# An antibody Fv against a DUF2171 protein

The target is a DUF2171 domain-containing protein from Acetobacteraceae, or possibly one domain of it.

Target: MSGMQDQITEHMEVVGSCGNHVGTVDHLEGERIKLTRNDDPDGGRHHHYLPVSAVASVEGGRVVLSMNHLDALKARTM

Starting Fv: VH: EVQLQQSGPELVKPGASVKMSCKASGYIFTHHDMNWVKQSHGKSLEWIGRILTKSGSTFYNQKFKGKATLTVDKSSRTAHMELRSLTSADSALYFCVRFVGYEEENEGYWGQGTTVTVSS VL: DILLTQSPAILSVSPGERVSFSCRASQSVSNMLHWYQQRTNGSPRLVIKYATTLVSGIPSRFSGSGSGTDFTLSINSVESEDIADYYCQQEDVVPLTFGGGTKLEIK

Predicted starting complex, target first:
Amino acid sequence: MSGMQDQITEHMEVVGSCGNHVGTVDHLEGERIKLTRNDDPDGGRHHHYLPVSAVASVEGGRVVLSMNHLDALKARTM
Amino acid sequence: EVQLQQSGPELVKPGASVKMSCKASGYIFTHHDMNWVKQSHGKSLEWIGRILTKSGSTFYNQKFKGKATLTVDKSSRTAHMELRSLTSADSALYFCVRFVGYEEENEGYWGQGTTVTVSS
Amino acid sequence: DILLTQSPAILSVSPGERVSFSCRASQSVSNMLHWYQQRTNGSPRLVIKYATTLVSGIPSRFSGSGSGTDFTLSINSVESEDIADYYCQQEDVVPLTFGGGTKLEIK
């Protein structure tokens, strides 16, 4: 994870291992990635979070997760 | 009804480029990503890449990086794929595809295909 | 890349027989596996999505089973309109990949 966390910055797109959209990085909060509310299926009421441990790579300004987008959506927390 | 209408067949020389189109209708274009698939010799299917139609962001199969370029024109609801530096190995049938979603209504849709023939 | 191996390459059966198509993944793709039918000169058509879900408009004689690495498409009573190539496709991890296909023939 060293170096990978340093590459995760505001506005980066977050995609699943399948390449499908999951969300957009707001910022890091400790070991969690806070996602913007604009991509939130509940109408933007709450920020959702993904653990940094779910990140497989950072490529071309995108955060690529180790799980497909459907599993990622289930793994999000508030 | 969902339709993906692709541009007509292309006969091209080695070394040339070709740009084909895929016009979508019957759904909100920016709500679904567009994928492209190559079918060689009528059997082998290979995923080329995906473009997120809302953002224009692309994912390519590494095999096709440098070969294929995916773009979208939201105003005309059209996705494009350009293939460059064509060789005989690029002769194939190319599909645009809206892949299936988990929702009951999202059953996946394929264009009719664009045949590319590269002849020396 | 996830390799999808379909076997056999050709299935030759009589009308009314049950037939099964095999797809094996080189690593788990959970339930992110789809089955397509492609008739001669046609585009692929989705038959089964997410391993087991029958697509709307597909005859109920088609079914899918499996998860992880081993998947099966079945037709419980083959009809002449089922003559086609059948492909599995995984959607779990890019690059998305397809099996090599199984051709269904009717004797």
């Amino acid at each position: 994870m060293s170096g990978m966390q340093d590459q995760i910055t505001e506005h980066m797109e977050v995609v699943g291992s399948c390449g499908n959209h999951v969300g957009t990085v707001d910022h890091l909060e400790g070991e969690r990635i806070k996602l913007t509310r604009n991509d939130d299926p509940d109408g933007g009421r709450h920020h959702h979070y993904l653990p940094v441990s779910a990140v497989a790579s950072v490529e071309g300004g995108r955060v690529v997760l180790s799980m497909n987008h459907l599993d990622a959506l289930k793994a999000r927390t508030m | 009804e969902v339709q993906l209408q692709q541009s007509g067949p292309e006969l091209v020389k080695p070394g040339a480029s070709v740009k084909m189109s895929c016009k979508a209708s019957g759904y909100i274009f920016t709500h679904h990503d567009m994928n492209w698939v190559k079918q060689s010799h009528g059997k082998s299917l290979e995923w080329i890449g995906r473009i997120l139609t809302k953002s224009g962001s692309t994912f390519y199969n590494q095999k096709f990086k440098g070969k294929a370029t995916l773009t979208v024109d939201k105003s005309s609801r059209t996705a494009h794929m350009e293939l460059r530096s064509l060789t005989s190995a690029d002769s194939a049938l190319y599909f645009c595809v809206r892949f299936v979603g988990y929702e009951e209504e999202n059953e996946g849709y394929w264009g009719q295909g664009t045949t590319v023939t590269v002849s020396s | 890349d996830i390799l999808l191996t379909q076997s056999p390459a050709i299935l030759s059966v009589s009308p009314g027989e049950r037939v099964s198509f095999s797809c094996r993944a080189s690593q788990s793709v959970s339930n992110m596996l789809h089955w397509y039918q492609q008739r001669t000169n046609g585009s692929p058509r989705l038959v089964i999505k997410y391993a087991t879900t029958l697509v709307s408009g597909i005859p109920s004689r088609f079914s899918g089973s499996g998860s992880g690495t081993d998947f099966t498409l079945s037709i419980n009573s083959v009809e002449s309109e089922d003559i086609a190539d059948y492909y599995c496709q995984q959607e779990d991890v890019v690059p998305l990949t397809f099996g090599g296909g199984t051709k269904l023939e009717i004797k």

The site comprises the target's Ser17–His21 loop, strand residues Glu13, Val15 and Arg62, and Asn68 with the helix that follows. Numbering runs sequentially along each chain. All structures and binding effects here are model predictions, and experiments might show otherwise.

## The central loop and its flanks

The first step combines heavy-chain Arg50Leu and Thr58Pro. Arg50 hydrogen-bonds to target Asn20 and the Cys18 backbone and lies against Gly19, while the Thr58 backbone bonds to target Arg62. The pair is predicted to weaken binding greatly, and no reliable pose emerges. Leucine cannot replace arginine's hydrogen bonds and proline constrains the backbone, so either could be responsible.

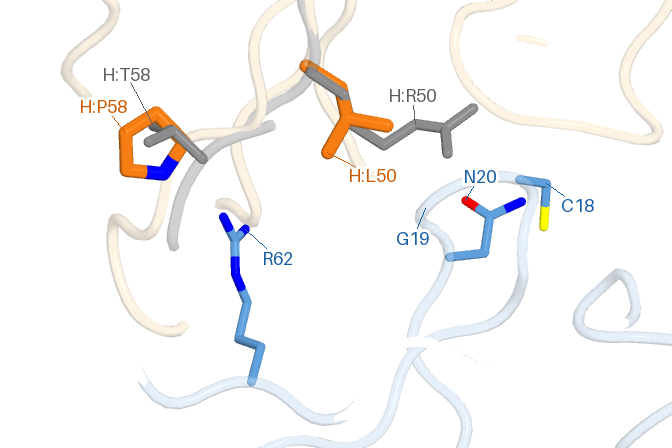
Heavy-chain Arg50Leu and Thr58Pro overlaid on the parent pose near Cys18, Gly19, Asn20 and Arg62, with old side chains gray, new ones orange and target residues blue. Each close-up shows one of several predicted models, with close polar atoms joined by dashes; the text counts only contacts that most of the models share.

Next come heavy-chain Phe59Leu and light-chain Asp92Arg. Phe59 rests on target Val15, Gly19 and Arg62, and Asp92 bonds to target Asn68 and, through its backbone, Ser17. Predicted affinity decreases sharply, leaving the placement uncertain. A smaller packing surface or the long cationic replacement may be the cause.

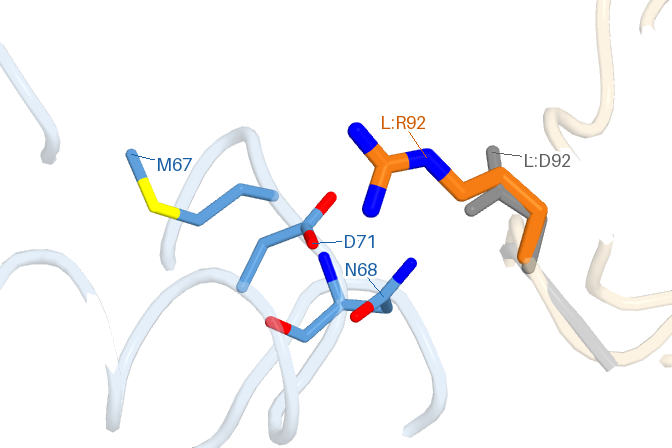
Light-chain Asp92Arg overlaid on the parent pose beside target Met67, Asn68 and Asp71.

Light-chain Met32Glu and Asp92Asn change both the methionine covering target Asn68 and Leu70 and the aspartate bonded to Asn68. This variant ranks far lower. With no dependable pose, there are no contacts to explain why.

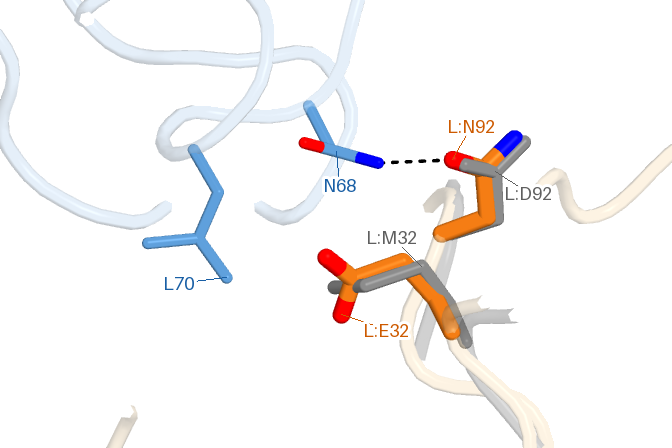
Light-chain Asp92Asn and Met32Glu near target Asn68 and Leu70.

Heavy-chain Asp33Ser and Leu52Thr replace residues that only graze the target, at Asn20 and at Glu13 and Gly19, respectively. Predicted affinity is essentially unchanged. Neither new residue holds a steady contact, although heavy-chain Arg50 gains a bond to the Gly19 backbone. The old side chains apparently contribute little here.

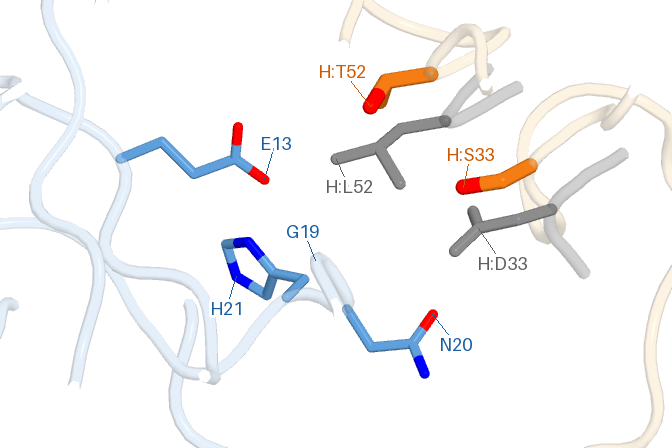
Heavy-chain Leu52Thr and Asp33Ser near target Glu13, Gly19, Asn20 and His21.

## The helix and its approach

Heavy-chain Gly101Asp accompanies light-chain Ser30Lys. Gly101 has no lasting target contact, and Ser30 only brushes target Asn68. The pair is expected to enhance affinity and becomes the parent sequence. Lys30 forms a salt bridge with target Asp71, while Asp101 makes no steady contact. Charge pairing is the likeliest explanation, though neither mutation is tested alone.

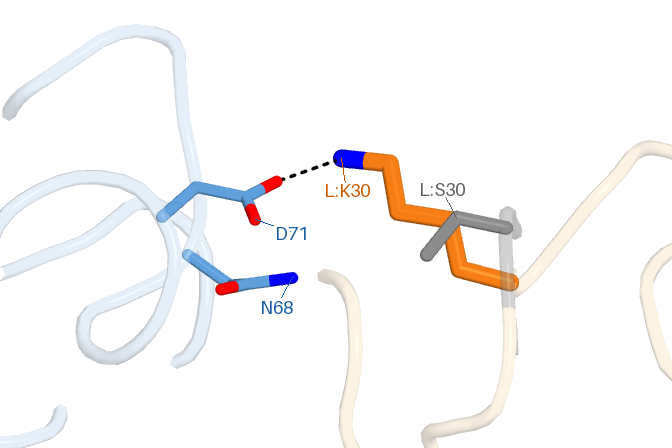
Light-chain Ser30Lys near target Asn68 and Asp71.

The next step joins heavy-chain Glu103Pro, at a position without steady contact, to light-chain Asp92Asn, where aspartate bonds to target Ser17 and Asn68. Binding is predicted to strengthen greatly, and both are carried forward. Pro103 meets target Leu70, and Asn92 keeps the old bonds. New heavy-chain hydrogen bonds link Arg50 to Asn20, Ser57 to Glu13 and the Asp101 backbone to His69, while light-chain Val93 leaves Ser17. Proline may stiffen its loop while covering the hydrophobic leucine. Asn92 also appeared in a much poorer variant, so its effect may depend on context.

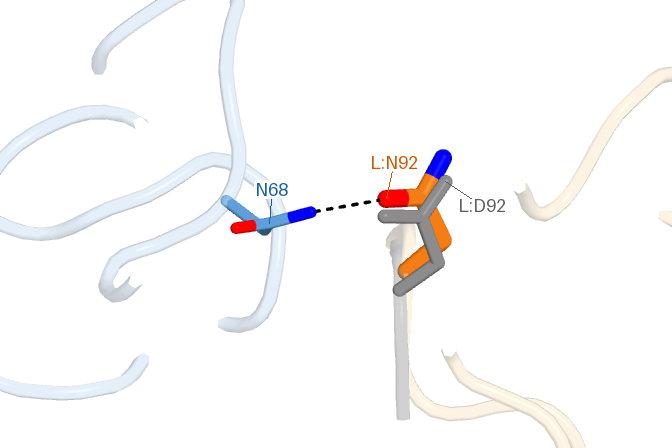
Light-chain Asp92Asn beside target Asn68.

Light-chain Tyr50Phe and Val94Ile follow. Tyr50 contacts target Leu70, while Val94 pairs backbones with target Ser17 and touches Cys18. The variant ranks about level, so the parent sequence stays. These contacts all persist, suggesting that the hydroxyl is dispensable and an extra carbon tolerated.

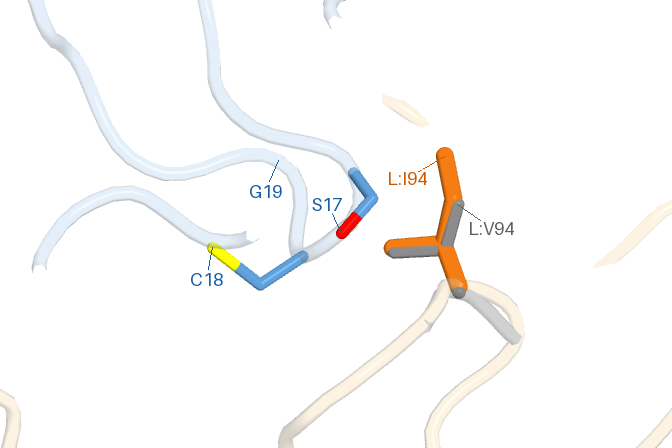
Light-chain Val94Ile beside target Ser17, Cys18 and Gly19.

## The strand edge

Heavy-chain Ile28Thr and Ser57Leu alter a residue with no steady contact and a serine bonded to target Glu13. No real change in affinity is predicted, and neither is kept. Thr28 remains unengaged, while Leu57 lies against Glu13, perhaps offsetting the lost hydrogen bond.

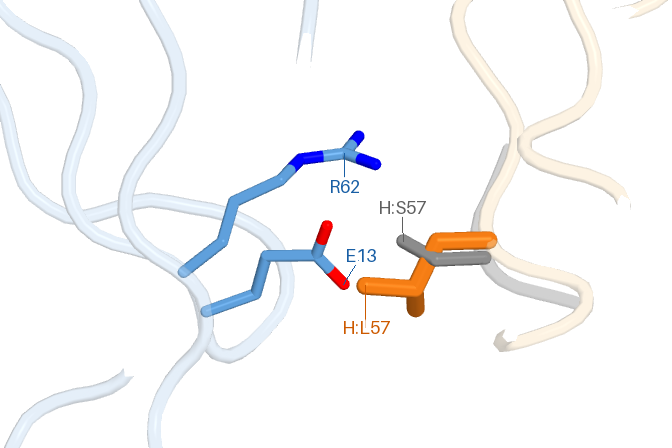
Heavy-chain Ser57Leu near target Glu13 and Arg62.

Heavy-chain Leu52Phe is paired with light-chain Glu91Gly. Leu52 now touches target Glu13, and Glu91 bonds to target Asn20. The result ranks alongside the parent sequence, which is retained. Phe52 contacts target His21, and Gly91 skims Cys18. In the heavy chain, Arg50 trades its Asn20 bond for a Glu13 salt bridge and a bond to the Gly19 backbone, Lys54 reaches the Asn38 backbone, and Phe59 leaves Gly19. Gains and losses plausibly cancel.

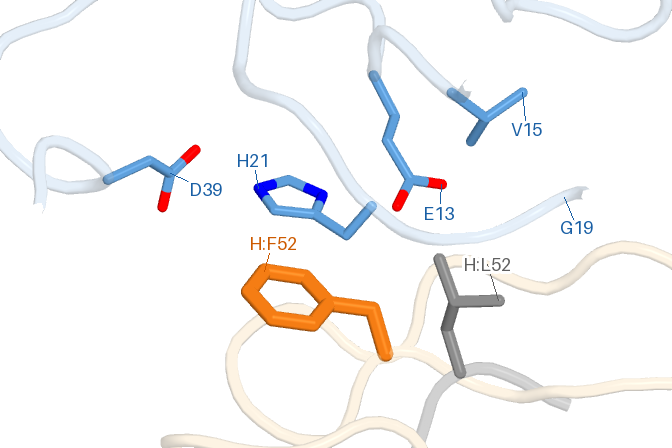
Heavy-chain Leu52Phe among target Glu13, Val15, Gly19, His21 and Asp39.

## Around Asn20 and Asn68

Heavy-chain Asp33Ser and light-chain Met32Glu now come together. Asp33 grazes target Asn20, and Met32 covers target Asn68 and Leu70. Predicted affinity increases, making this the parent sequence. Ser33 hydrogen-bonds to Asn20 as light-chain Glu91 lets go of it. Glu32 retains only the Asn68 contact, and light-chain Val93 returns to Ser17. A small, neutral partner may suit Asn20 in this setting, but neither mutation belonged to an improved pair earlier, so the background probably matters.

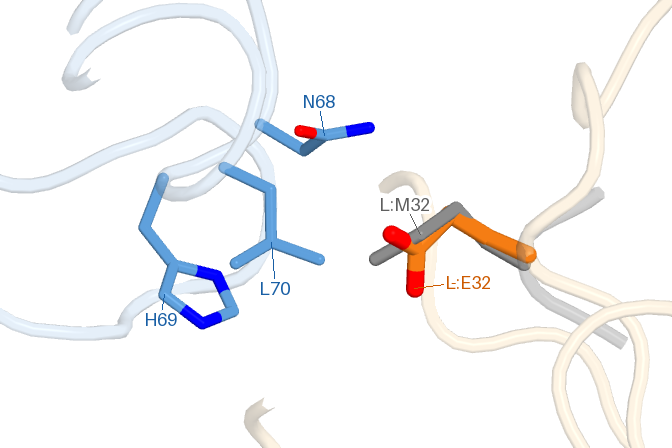
Light-chain Met32Glu near target Asn68, His69 and Leu70.

Heavy-chain Ser33Asp and Phe59Gly replace that Asn20 partner and the ring over target Val15, Gly19 and Arg62. They are expected to reduce affinity severely, and the complex cannot be modelled with confidence. Earlier designs tolerate Asp33, which points toward the missing ring.

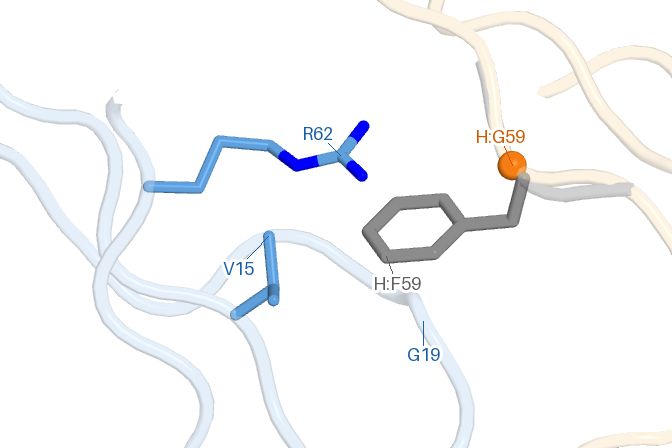
Heavy-chain Phe59Gly overlaid on the parent pose near target Val15, Gly19 and Arg62.

Heavy-chain Phe59Gln changes the same ring, together with light-chain Glu91Tyr, where glutamate now lightly touches target Cys18 and Asn20. The variant ranks much lower. Gln59 contacts only Gly19, bonding to its backbone, as heavy-chain Arg50 now does too. Tyr91 meets Cys18 and bonds to Asn20. Meanwhile heavy-chain Ser33, Leu52 and Ser55 lose Asn20, His21 and Glu13, respectively. New polar contacts seem a poor substitute for broad aromatic packing, though the bulky tyrosine may also disturb the fit.

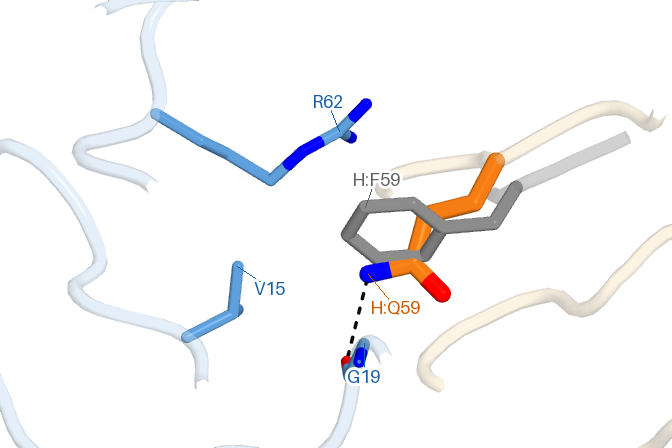
Heavy-chain Phe59Gln near target Val15, Gly19 and Arg62.

Heavy-chain Arg50Asn comes with light-chain Asn92Gln. Arg50 spans target Cys18 through Asn20, while Asn92 bonds to Asn68 and uses its backbone to hold Ser17 and Cys18. Binding is predicted to weaken markedly. Gln92 preserves those bonds, but Asn50 bonds instead to Arg62 and the Gly19 backbone. In the heavy chain, Leu52 and Ser57 make new strand contacts, Thr58 loses Arg62, and Phe59 loses Val15 and Gly19. Shortening the arginine probably unsettles this region.

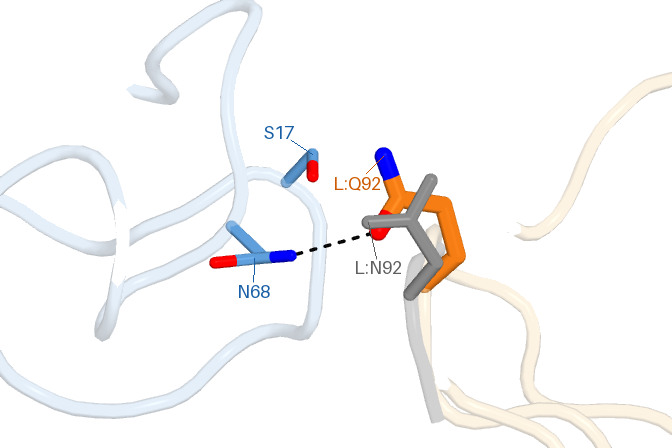
Light-chain Asn92Gln beside target Ser17 and Asn68.

Heavy-chain Asp101Gly is combined with light-chain Asn92Ile. Asp101 now bonds to target Asn20 and, through its backbone, His69, while Asn92 holds Ser17, Cys18 and Asn68. A large decrease in affinity is predicted. Gly101 keeps only His69 and Ile92 only Ser17, although light-chain Glu32 switches from packing to hydrogen bonding with Asn68. Neither replacement has a polar side chain, so both may contribute.

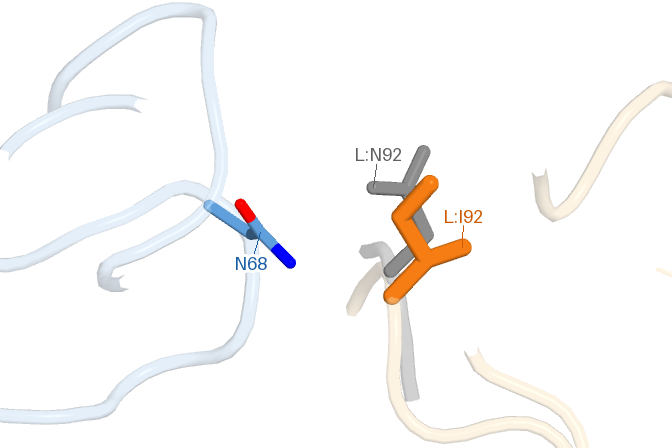
Light-chain Asn92Ile beside target Asn68.

Light-chain Tyr50Phe and Val94Ile return on the current parent sequence, where Tyr50 still touches target Leu70 and Val94 holds Ser17 and Cys18. Predicted affinity hardly moves, and the pair is not adopted. Both positions keep their contacts, as suits conservative substitutions, though light-chain Glu32 slips from Asn68.

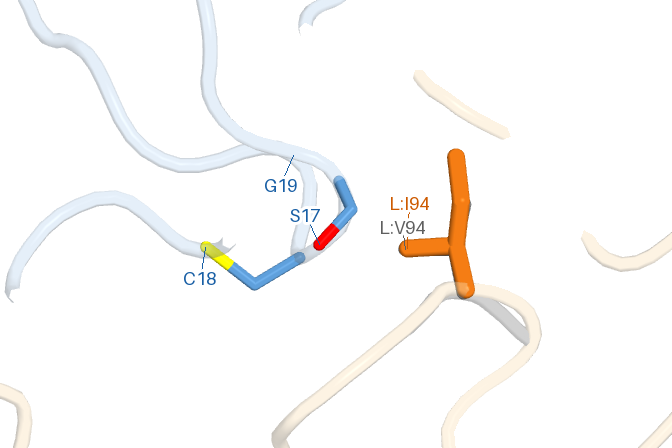
Light-chain Val94Ile near target Ser17, Cys18 and Gly19.

## The whole interface

The best design carries heavy-chain Asp33Ser, Gly101Asp and Glu103Pro with light-chain Ser30Lys, Met32Glu and Asp92Asn. It ranks far higher than the start, with a confidently predicted interface.

Best Fv: VH: EVQLQQSGPELVKPGASVKMSCKASGYIFTHHSMNWVKQSHGKSLEWIGRILTKSGSTFYNQKFKGKATLTVDKSSRTAHMELRSLTSADSALYFCVRFVDYPEENEGYWGQGTTVTVSS VL: DILLTQSPAILSVSPGERVSFSCRASQSVKNELHWYQQRTNGSPRLVIKYATTLVSGIPSRFSGSGSGTDFTLSINSVESEDIADYYCQQENVVPLTFGGGTKLEIK

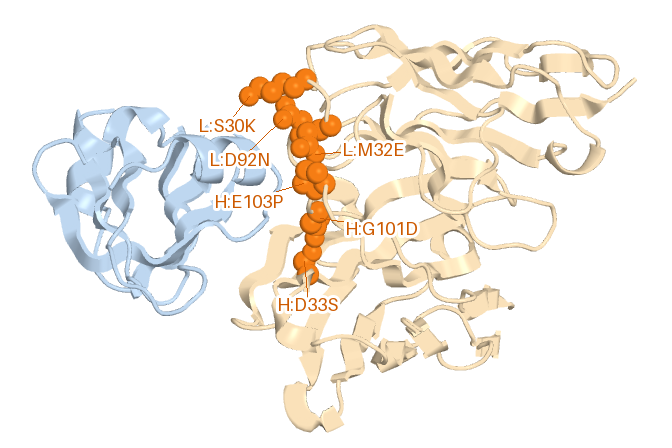
The final complex, with the target pale blue, the binder pale orange and side chains that differ from the start as orange spheres.

The predictions favor polar partners along the target's central loop: long heavy-chain Arg50 across Cys18–Asn20, heavy-chain Ser33 and Asp101 at Asn20, and the backbones of light-chain Asn92 and Val94 at Ser17. They favor an aromatic heavy-chain Phe59 over Val15, Gly19 and Arg62, and a compact polar light-chain residue 92 facing Asn68. At the helix, they favor rings around Leu70 (heavy-chain Tyr102 and Pro103, light-chain Tyr50) and cationic light-chain Lys30 opposite Asp71.

Heavy-chain positions 28, 52 and 57 appear more tolerant. The changes to avoid are shortening heavy-chain Arg50, removing the heavy-chain Phe59 ring, and placing long or hydrophobic side chains at light-chain 92, although each warning rests on paired mutations.